# Antibody Fv variants against a Streptosporangiaceae anti-sigma factor antagonist

The target was an anti-sigma factor antagonist from Streptosporangiaceae. The site engaged by the antibody Fv comprised a largely hydrophobic helical face and adjoining loops bearing several charged residues.

Target sequence: MLEKTPLRTEVQSTAEGTVRLVLTGDLDYDTAAELFTLAQELFSADLRLLELDLSGLDFVDSSGVAALINVYNTARARNSAMRIIALTPYLRHLFKVTALDQVFELPPA

Starting Fv: VH: QVQLVQSGAEVKKPGSSVKVSCKASGYSISILETHWVRQAPGQGLEWMGEIFPAFGITDYNQRFKGRVTITADESTSTAYMELSSLRSEDTAVYYCARWGLDGFVVVLIWGQGTLVTVSS VL: DIVMTQTPLSLSVTPGQPASISCRSSQSLLNFYGKSSLHWYLQKPGQSPQLLIYEASNRFSGVPDRFSGSGSGTDFTLKISRVEAEDVGVYYCMQSLERRLTFGQGTKLEIK

Computed backbone of the complex, before any changes:
């Protein structure tokens, strides 16, 4: 069994109605719920924009992808937005091959 | 869309090994986890293991640990499953299956299957 | 491991009549965003499994509306409102709550 890095989240208030989450470690089966719960709490407090910094993620599996999709769906359901502001070359490729780059607004390469 | 194309049927003798390939078209096989599942004649589906090639992660069903090896070659977008010390009970159709997307839904995409027959 | 139990294991149906297949899991399949990670597949003779229903109740693209799924948590049902000849094969439930996928034993559907 491979040892897995936990997920760490850092919350940064960047502007009124905007929060940035900086994610570090693994976004997977064991940690996806942590991200989703935090995002739900933020959107329930009338957040209008959630910015995600994914540049520190070491591992993402299908559960991690599902979490990102469902955070995005939560934002849309509340007329709010989710935006990815930083990501690794690996994640950019993952989003392209899965067509998630057509869903998530990604920063310029 | 992503399609998974597996290598052709094989006939093997007991005690030998088989290596089944699974090639992804349209997308790299290394992006999301790939599973291997087998089905003996007239039987149900049995999970053998998985690989997430970009991160070097494999996990195996304990029933097969020591006999199954799952690998991937990113340069060819191909995953492999090798089963060693073959027995007649290993006669089965072997499937690869990979997580992919259909719209906003994460779904499991299956290859066509590879029949492996183990007989004397 | 999450154990999946299907009933019945075999079903013989007169064309045009309904069919119902149950799947029970050894633990709740409710995931972190409130959906059950339970999926139904049909394996037609000589073919690989094909997805019918995902997350307990959502029909996959191209699947006829005579197929429906229901249930949550541990108890799930697949229904076919009017069975057609093309529906013959083996039906499987599968859980994806954990990365190690597990399947029901299968239900073979035949036409009388």
């Amino acid at each position: 069994m491979l040892e897995k890095t936990p997920l760490r989240t850092e919350v940064q208030s960047t502007a009124e109605g905007t929060v940035r989450l900086v994610l570090t470690g693994d976004l997977d089966y064991d940690t996806a719920a942590e991200l989703f719960t935090l995002a739900q709490e933020l959107f329930s407090a009338d957040l209008r924009l959630l910015e995600l910094d994914l540049s520190g993620l070491d591992f993402v599996d299908s559960s991690g992808v599902a979490a990102l999709i469902n955070v995005y769906n939560t934002a849309r359901a509340r007329n709010s937005a989710m935006r990815i502001i930083a990501l690794t070359p690996y994640l950019r490729h993952l989003f392209k091959v899965t067509a998630l780059d057509q869903v998530f607004e990604l920063p310029p390469a | 869309q992503v399609q998974l194309v597996q290598s052709g049927a094989e006939v093997k003798k007991p005690g030998s090994s088989v290596k089944v390939s699974c090639k992804a078209s349209g997308y790299s096989i290394s992006i999301l986890e790939t599973h291997w599942v087998r089905q003996a004649p007239g039987q149900g589906l049995e999970w053998m293991g998985e690989i997430f090639p970009a991160f070097g992660i494999t996990d195996y069903n304990q029933r097969f640990k020591g006999r199954v090896t799952i690998t991937a070659d990113e340069s060819t977008s191909t995953a492999y499953m090798e089963l060693s010390s073959l027995r007649s009970e290993d006669t089965a159709v072997y499937y690869c299956a990979r997580w992919g997307l259909d719209g906003f839904v994460v779904v499991l995409i299956w290859g066509q299957g590879t029949l492996v027959t183990v007989s004397s | 491991d999450i154990v999946m139990t299907q009933t019945p294991l075999s079903l013989s149906v007169t064309p045009g009549q309904p069919a119902s297949i149950s799947c029970r899991s050894s633990q709740s399949l409710l995931n972190f965003y409130g959906k059950s990670s339970l999926h139904w597949y049909l394996q037609k003779p000589g073919q690989s499994p094909q997805l019918l229903i995902y997350e307990a109740s959502n029909r996959f693209s191209g699947v006829p509306d005579r197929f429906s799924g229901s249930g949550s948590g541990t108890d799930f049902t697949l229904k076919i409102s009017r069975v057609e000849a093309e529906d013959v094969g083996v039906y499987y439930c599968m859980q994806s709550l954990e990365r190690r996928l597990t399947f029901g034993q299968g239900t073979k559907l035949e036409i009388k």

All structures and outcomes were computational predictions, and none was confirmed by experiment. Numbering ran sequentially along each chain; antibody residues were labelled heavy or light. Each candidate was built on and compared with the current lead, initially the starting Fv.

## The helical face and neighbouring loops

The first candidate combined heavy F104H and light Y33D. Heavy F104 had rested against target I69 and V103, and light Y33 against target F36 and N70. The predicted change in binding was a large decrease. The Fv could not be placed reliably on the target. More polar side chains may have suited these mostly hydrophobic surfaces poorly, although neither mutation was tested alone.

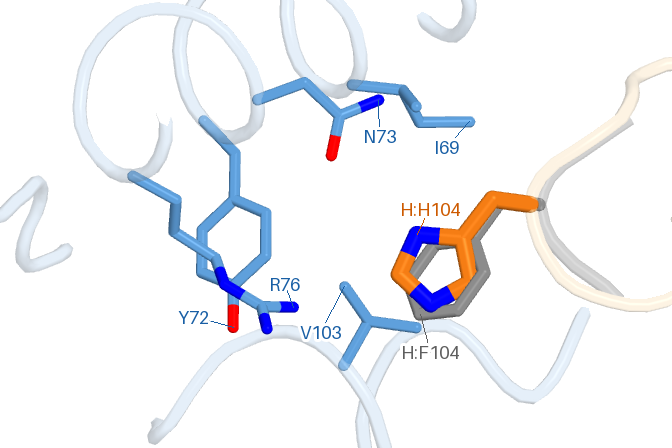
Heavy F104H near target I69, Y72 and V103, with the old side chain in gray, the new one in orange and target residues in blue. Throughout, dashed lines are the polar contacts of just the one model drawn; the discussion ignores those that don't recur across predictions.

Heavy A54P/F104L replaced an alanine that touched target Y90 and the phenylalanine beside target I69 and V103. In this model, the pair appeared to improve binding, and the candidate became the current lead. Heavy L104 kept both contacts and added target Y72, while heavy V106 reached target A66. Heavy P54 made no consistent contact, and the backbone hydrogen bond between heavy I31 and target Y90 disappeared. Leucine plausibly fitted the helical face better while remaining hydrophobic, but its contribution was not isolated.

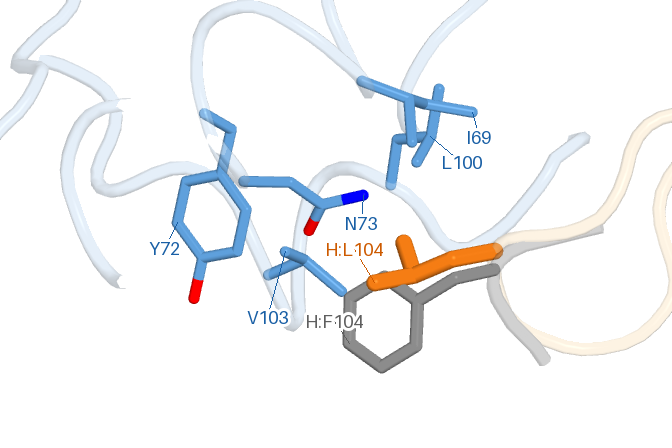
Heavy F104L beside target I69, Y72 and V103.

Heavy I57R/L101V altered an isoleucine lying against target L2 and a leucine contacting target V65, T98 and L100. For this pair, predicted binding was far higher, and both mutations were carried forward. Heavy R57 still touched target L2, and heavy V101 retained target T98 and L100 but not V65. Light R99 lost its salt bridge to target D61. These contacts did not explain so large a gain.

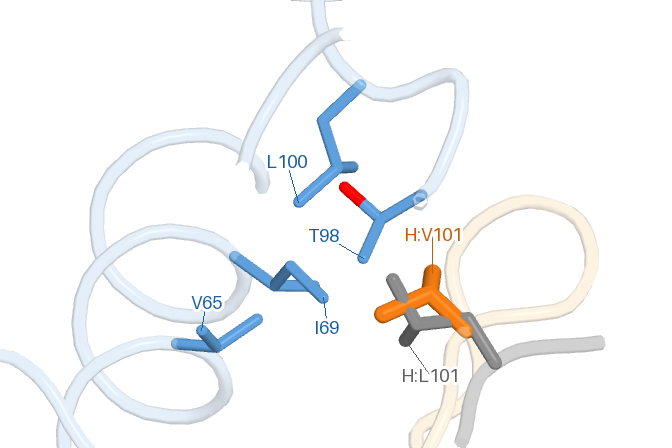
Heavy L101V among target V65, I69, T98 and L100.

## CDR-H1 and the light-chain loops

Heavy S30R/E33I changed a serine that grazed target V97 and a glutamate that hydrogen-bonded to the side chain and backbone of target S62, close to the like charge of target D61. Carrying both mutations, the Fv formed a much weaker predicted interaction than the current lead. No dependable bound arrangement emerged. Isoleucine could not supply the glutamate's hydrogen bonds, a likely cost, though the arginine may also have contributed.

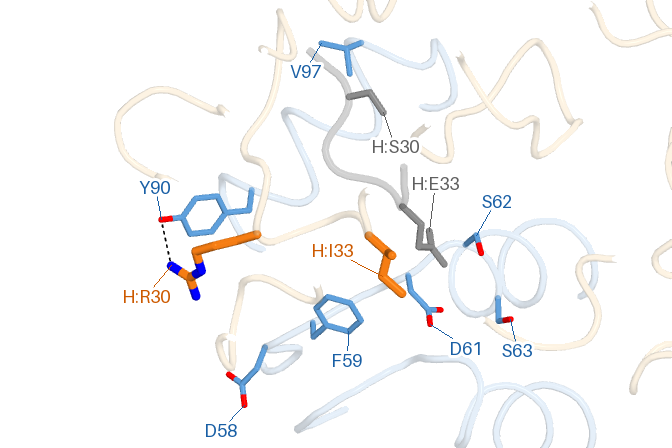
Heavy S30R/E33I with target D61, S62 and V97.

Light L97Y/R99K involved two residues at target Y29: the leucine brushed it, and the arginine lay against it near the positive charge of target K4. Introduced into the current lead, the pair produced essentially no net change in predicted binding and was not retained. Both new residues touched target Y29 much as before, and the like-charge pairing disappeared. Small packing gains and losses in the heavy chain may have balanced out.

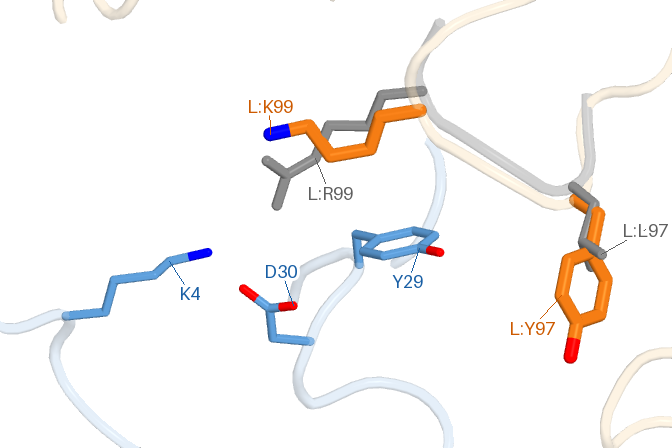
Light L97Y/R99K near target K4, Y29 and D30.

Heavy S28W/I29L replaced a serine without a stable target contact and an isoleucine touching target H93. The variant's predicted affinity probably stayed level with that of the current lead, which was kept. Heavy L29 preserved the contact and heavy W28 only skimmed target V97, suggesting that the large ring buried little additional surface.

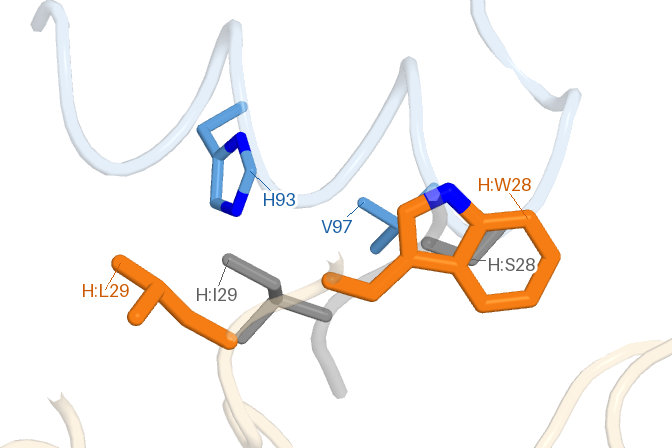
Heavy S28W/I29L beside target H93 and V97.

Heavy L32Q was paired with light F32K. The leucine had contacted target D61, V65 and L94, and the phenylalanine target A32, A33 and F36. The computed change in binding was a decrease. Heavy Q32 held no persistent contact, and light K32 kept only target A33. Lost hydrophobic packing at either position could have accounted for the result.

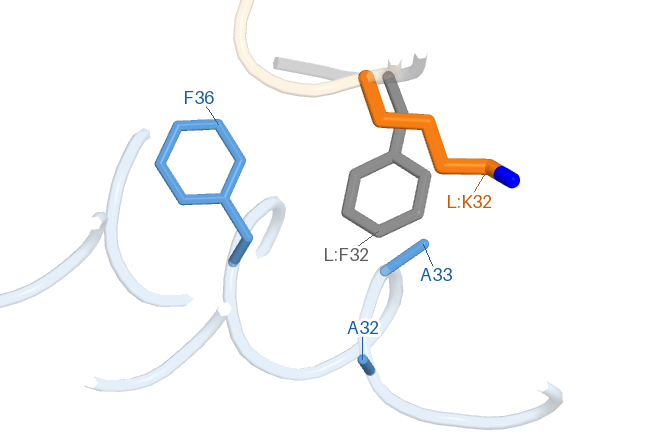
Light F32K beside target A32, A33 and F36.

## The hydrophobic patch and its surroundings

Heavy L32A/V101Y changed the same leucine, at target D61, V65 and L94, together with the valine at target T98 and L100. In this model, the pair appeared to leave the Fv far worse at binding. Heavy A32 lacked lasting contact, heavy Y101 added target V65, and heavy V106 lost target A66. Alanine was probably too short to fill the leucine's place, while tyrosine may have crowded its neighbours.

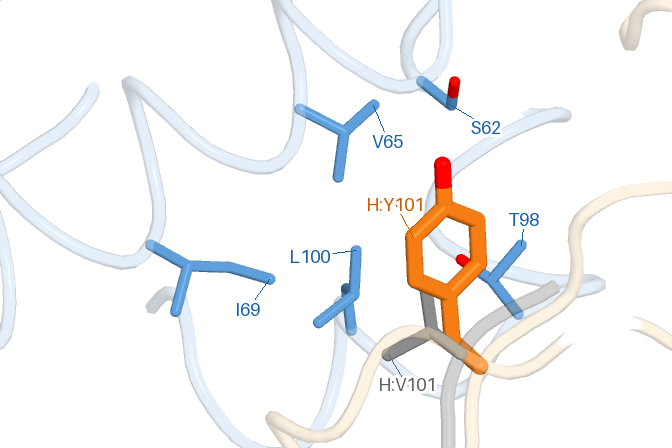
Heavy V101Y with target V65, T98 and L100.

Heavy L32N/V106Y again replaced that leucine, now alongside the valine resting on target A66. For this candidate, predicted binding was far lower. Heavy N32 merely grazed target T98. Heavy Y106 spread across target S62, V65 and I69, and heavy L104 lost its own contact with target I69. Gains elsewhere, including a salt bridge from light R99 to target D61, apparently could not offset the disturbed hydrophobic packing.

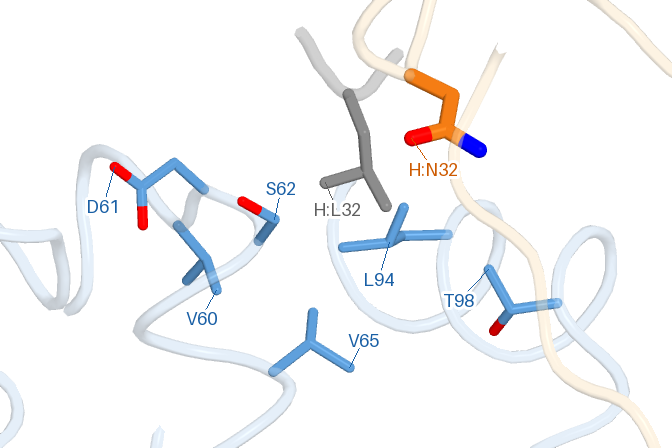
Heavy L32N near target D61, V65, L94 and T98.

Heavy P54R was combined with light F32I. In the current lead, the proline touched target F59, and the phenylalanine target A32, A33 and F36. Carrying these mutations, the Fv formed a modelled interaction that roughly matched that of the current lead, and neither was adopted. Heavy R54 met target Y90 instead, and light I32 kept both target alanines. The positions seemed tolerant of these changes, although opposing effects could have cancelled.

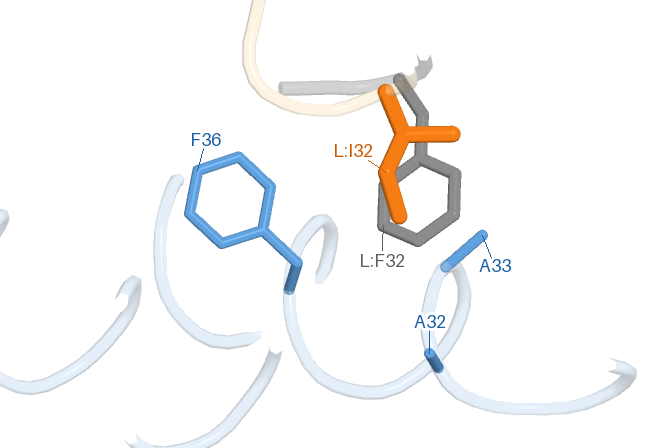
Light F32I beside target A32, A33 and F36.

Heavy V101Y was then examined alone, replacing the valine at target T98 and L100. Introduced into the current lead, it produced a large loss in predicted binding. The tyrosine gained target V65 and I69 but gave up target L100, and heavy V106 again lost target A66. This mutation was thus sufficient for a large loss, probably because its bulky ring displaced the surrounding loop.

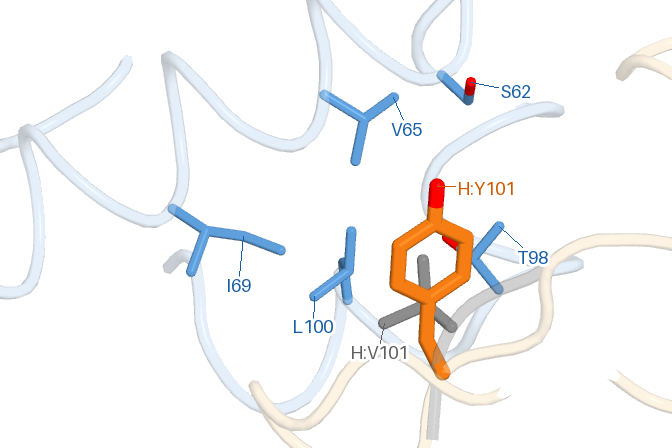
Heavy V101Y among target V65, I69, T98 and L100.

## The polar surface around target D61

Heavy E33Y/V101Q replaced the hydrogen-bond partner of target S62 and the valine against target T98 and L100. The variant's predicted affinity probably sank far below that of the current lead. Its placement was too uncertain to assign contacts. Disrupted hydrogen bonding and a polar amide on a hydrophobic patch were both plausible causes.

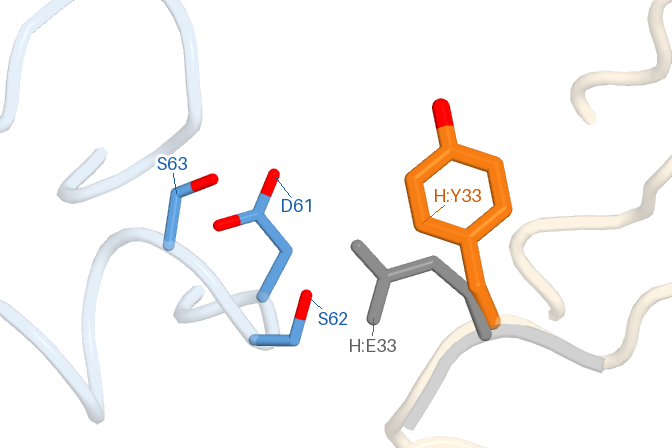
Heavy E33Y, overlaid on the earlier design's pose, with target D61, S62 and S63.

Heavy F55R exchanged a phenylalanine that lay against target F59. The predicted change in binding was an increase, and the candidate became the current lead. Heavy R55 maintained that contact, hydrogen-bonded to target T5 and formed a salt bridge with target D26. Heavy R57 also gained a salt bridge to target D61, and heavy F52 reached target V60. Arginine probably suited this position because its long stem preserved packing while its charged tip found polar partners.

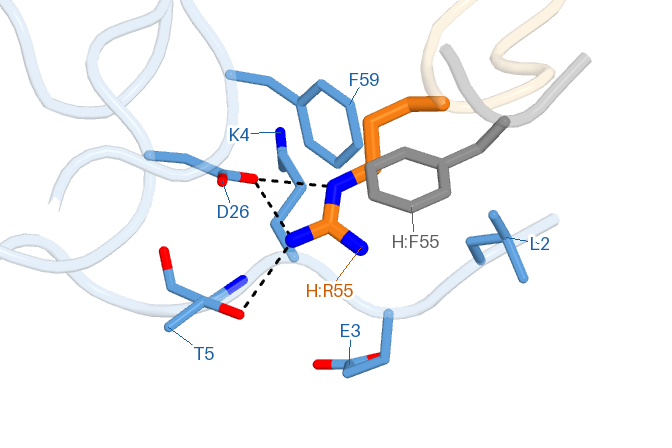
Heavy F55R with target T5, D26 and F59.

Heavy E33K reversed the charge of the glutamate that sat against target D61 and hydrogen-bonded to target S62. In this model, the mutation appeared to leave the Fv far worse at binding. Heavy K33 scarcely reached target D61 and made neither hydrogen bond. Heavy R57 lost its salt bridge, and heavy F52 its contact with target V60. The glutamate's hydrogen bonds apparently outweighed any repulsion from the neighbouring acid.

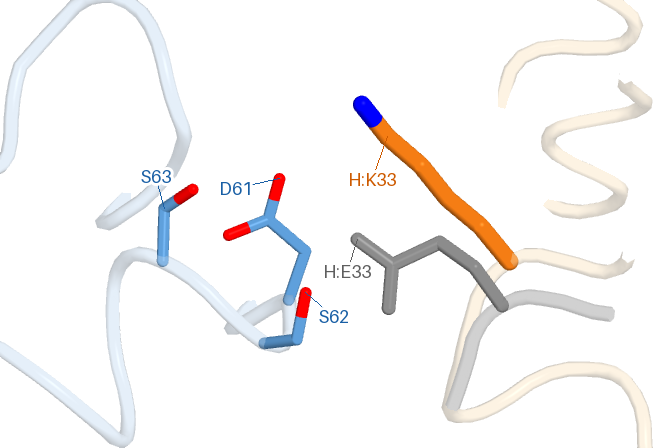
Heavy E33K near target D61, S62 and S63.

## The assembled interface

The best design overall carried heavy A54P/F55R/I57R/L101V/F104L and an unchanged light chain. It was predicted to bind far better than the starting Fv, with a confidently modelled interface.

Final Fv: VH: QVQLVQSGAEVKKPGSSVKVSCKASGYSISILETHWVRQAPGQGLEWMGEIFPPRGRTDYNQRFKGRVTITADESTSTAYMELSSLRSEDTAVYYCARWGVDGLVVVLIWGQGTLVTVSS VL: DIVMTQTPLSLSVTPGQPASISCRSSQSLLNFYGKSSLHWYLQKPGQSPQLLIYEASNRFSGVPDRFSGSGSGTDFTLKISRVEAEDVGVYYCMQSLERRLTFGQGTKLEIK

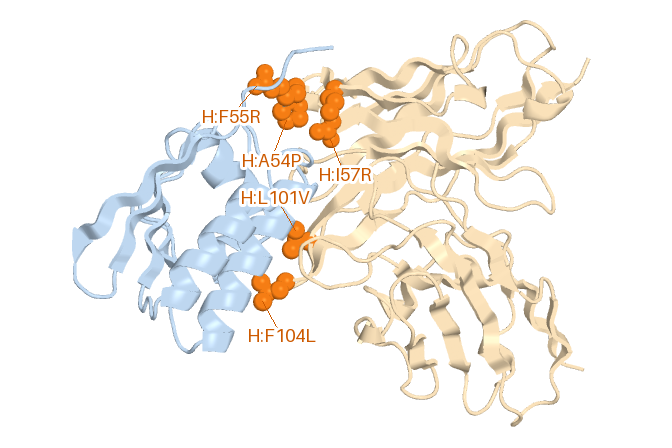
The final complex, with the target in pale blue, the Fv in pale orange and side chains differing from the start as orange spheres.

The predictions favored aliphatic side chains of modest size on the helical face: heavy L32 at target L94, heavy V101 at target T98 and L100, heavy L104 at target I69, Y72 and V103, and heavy V106 at target A66. Of these positions, only heavy 101 was varied alone. Light F32 and Y33 covered target F36, with isoleucine apparently tolerated in place of the former.

On the polar side, the predictions favored heavy E33 as the hydrogen-bond partner of target S62, and arginines at heavy 55 and 57 facing target D26 and D61, with the evidence clearest for heavy 33 and 55. They argued against tyrosine at heavy 101, against replacing heavy E33 merely because another acid lay nearby and, from paired mutations only, against small or polar residues at heavy 32.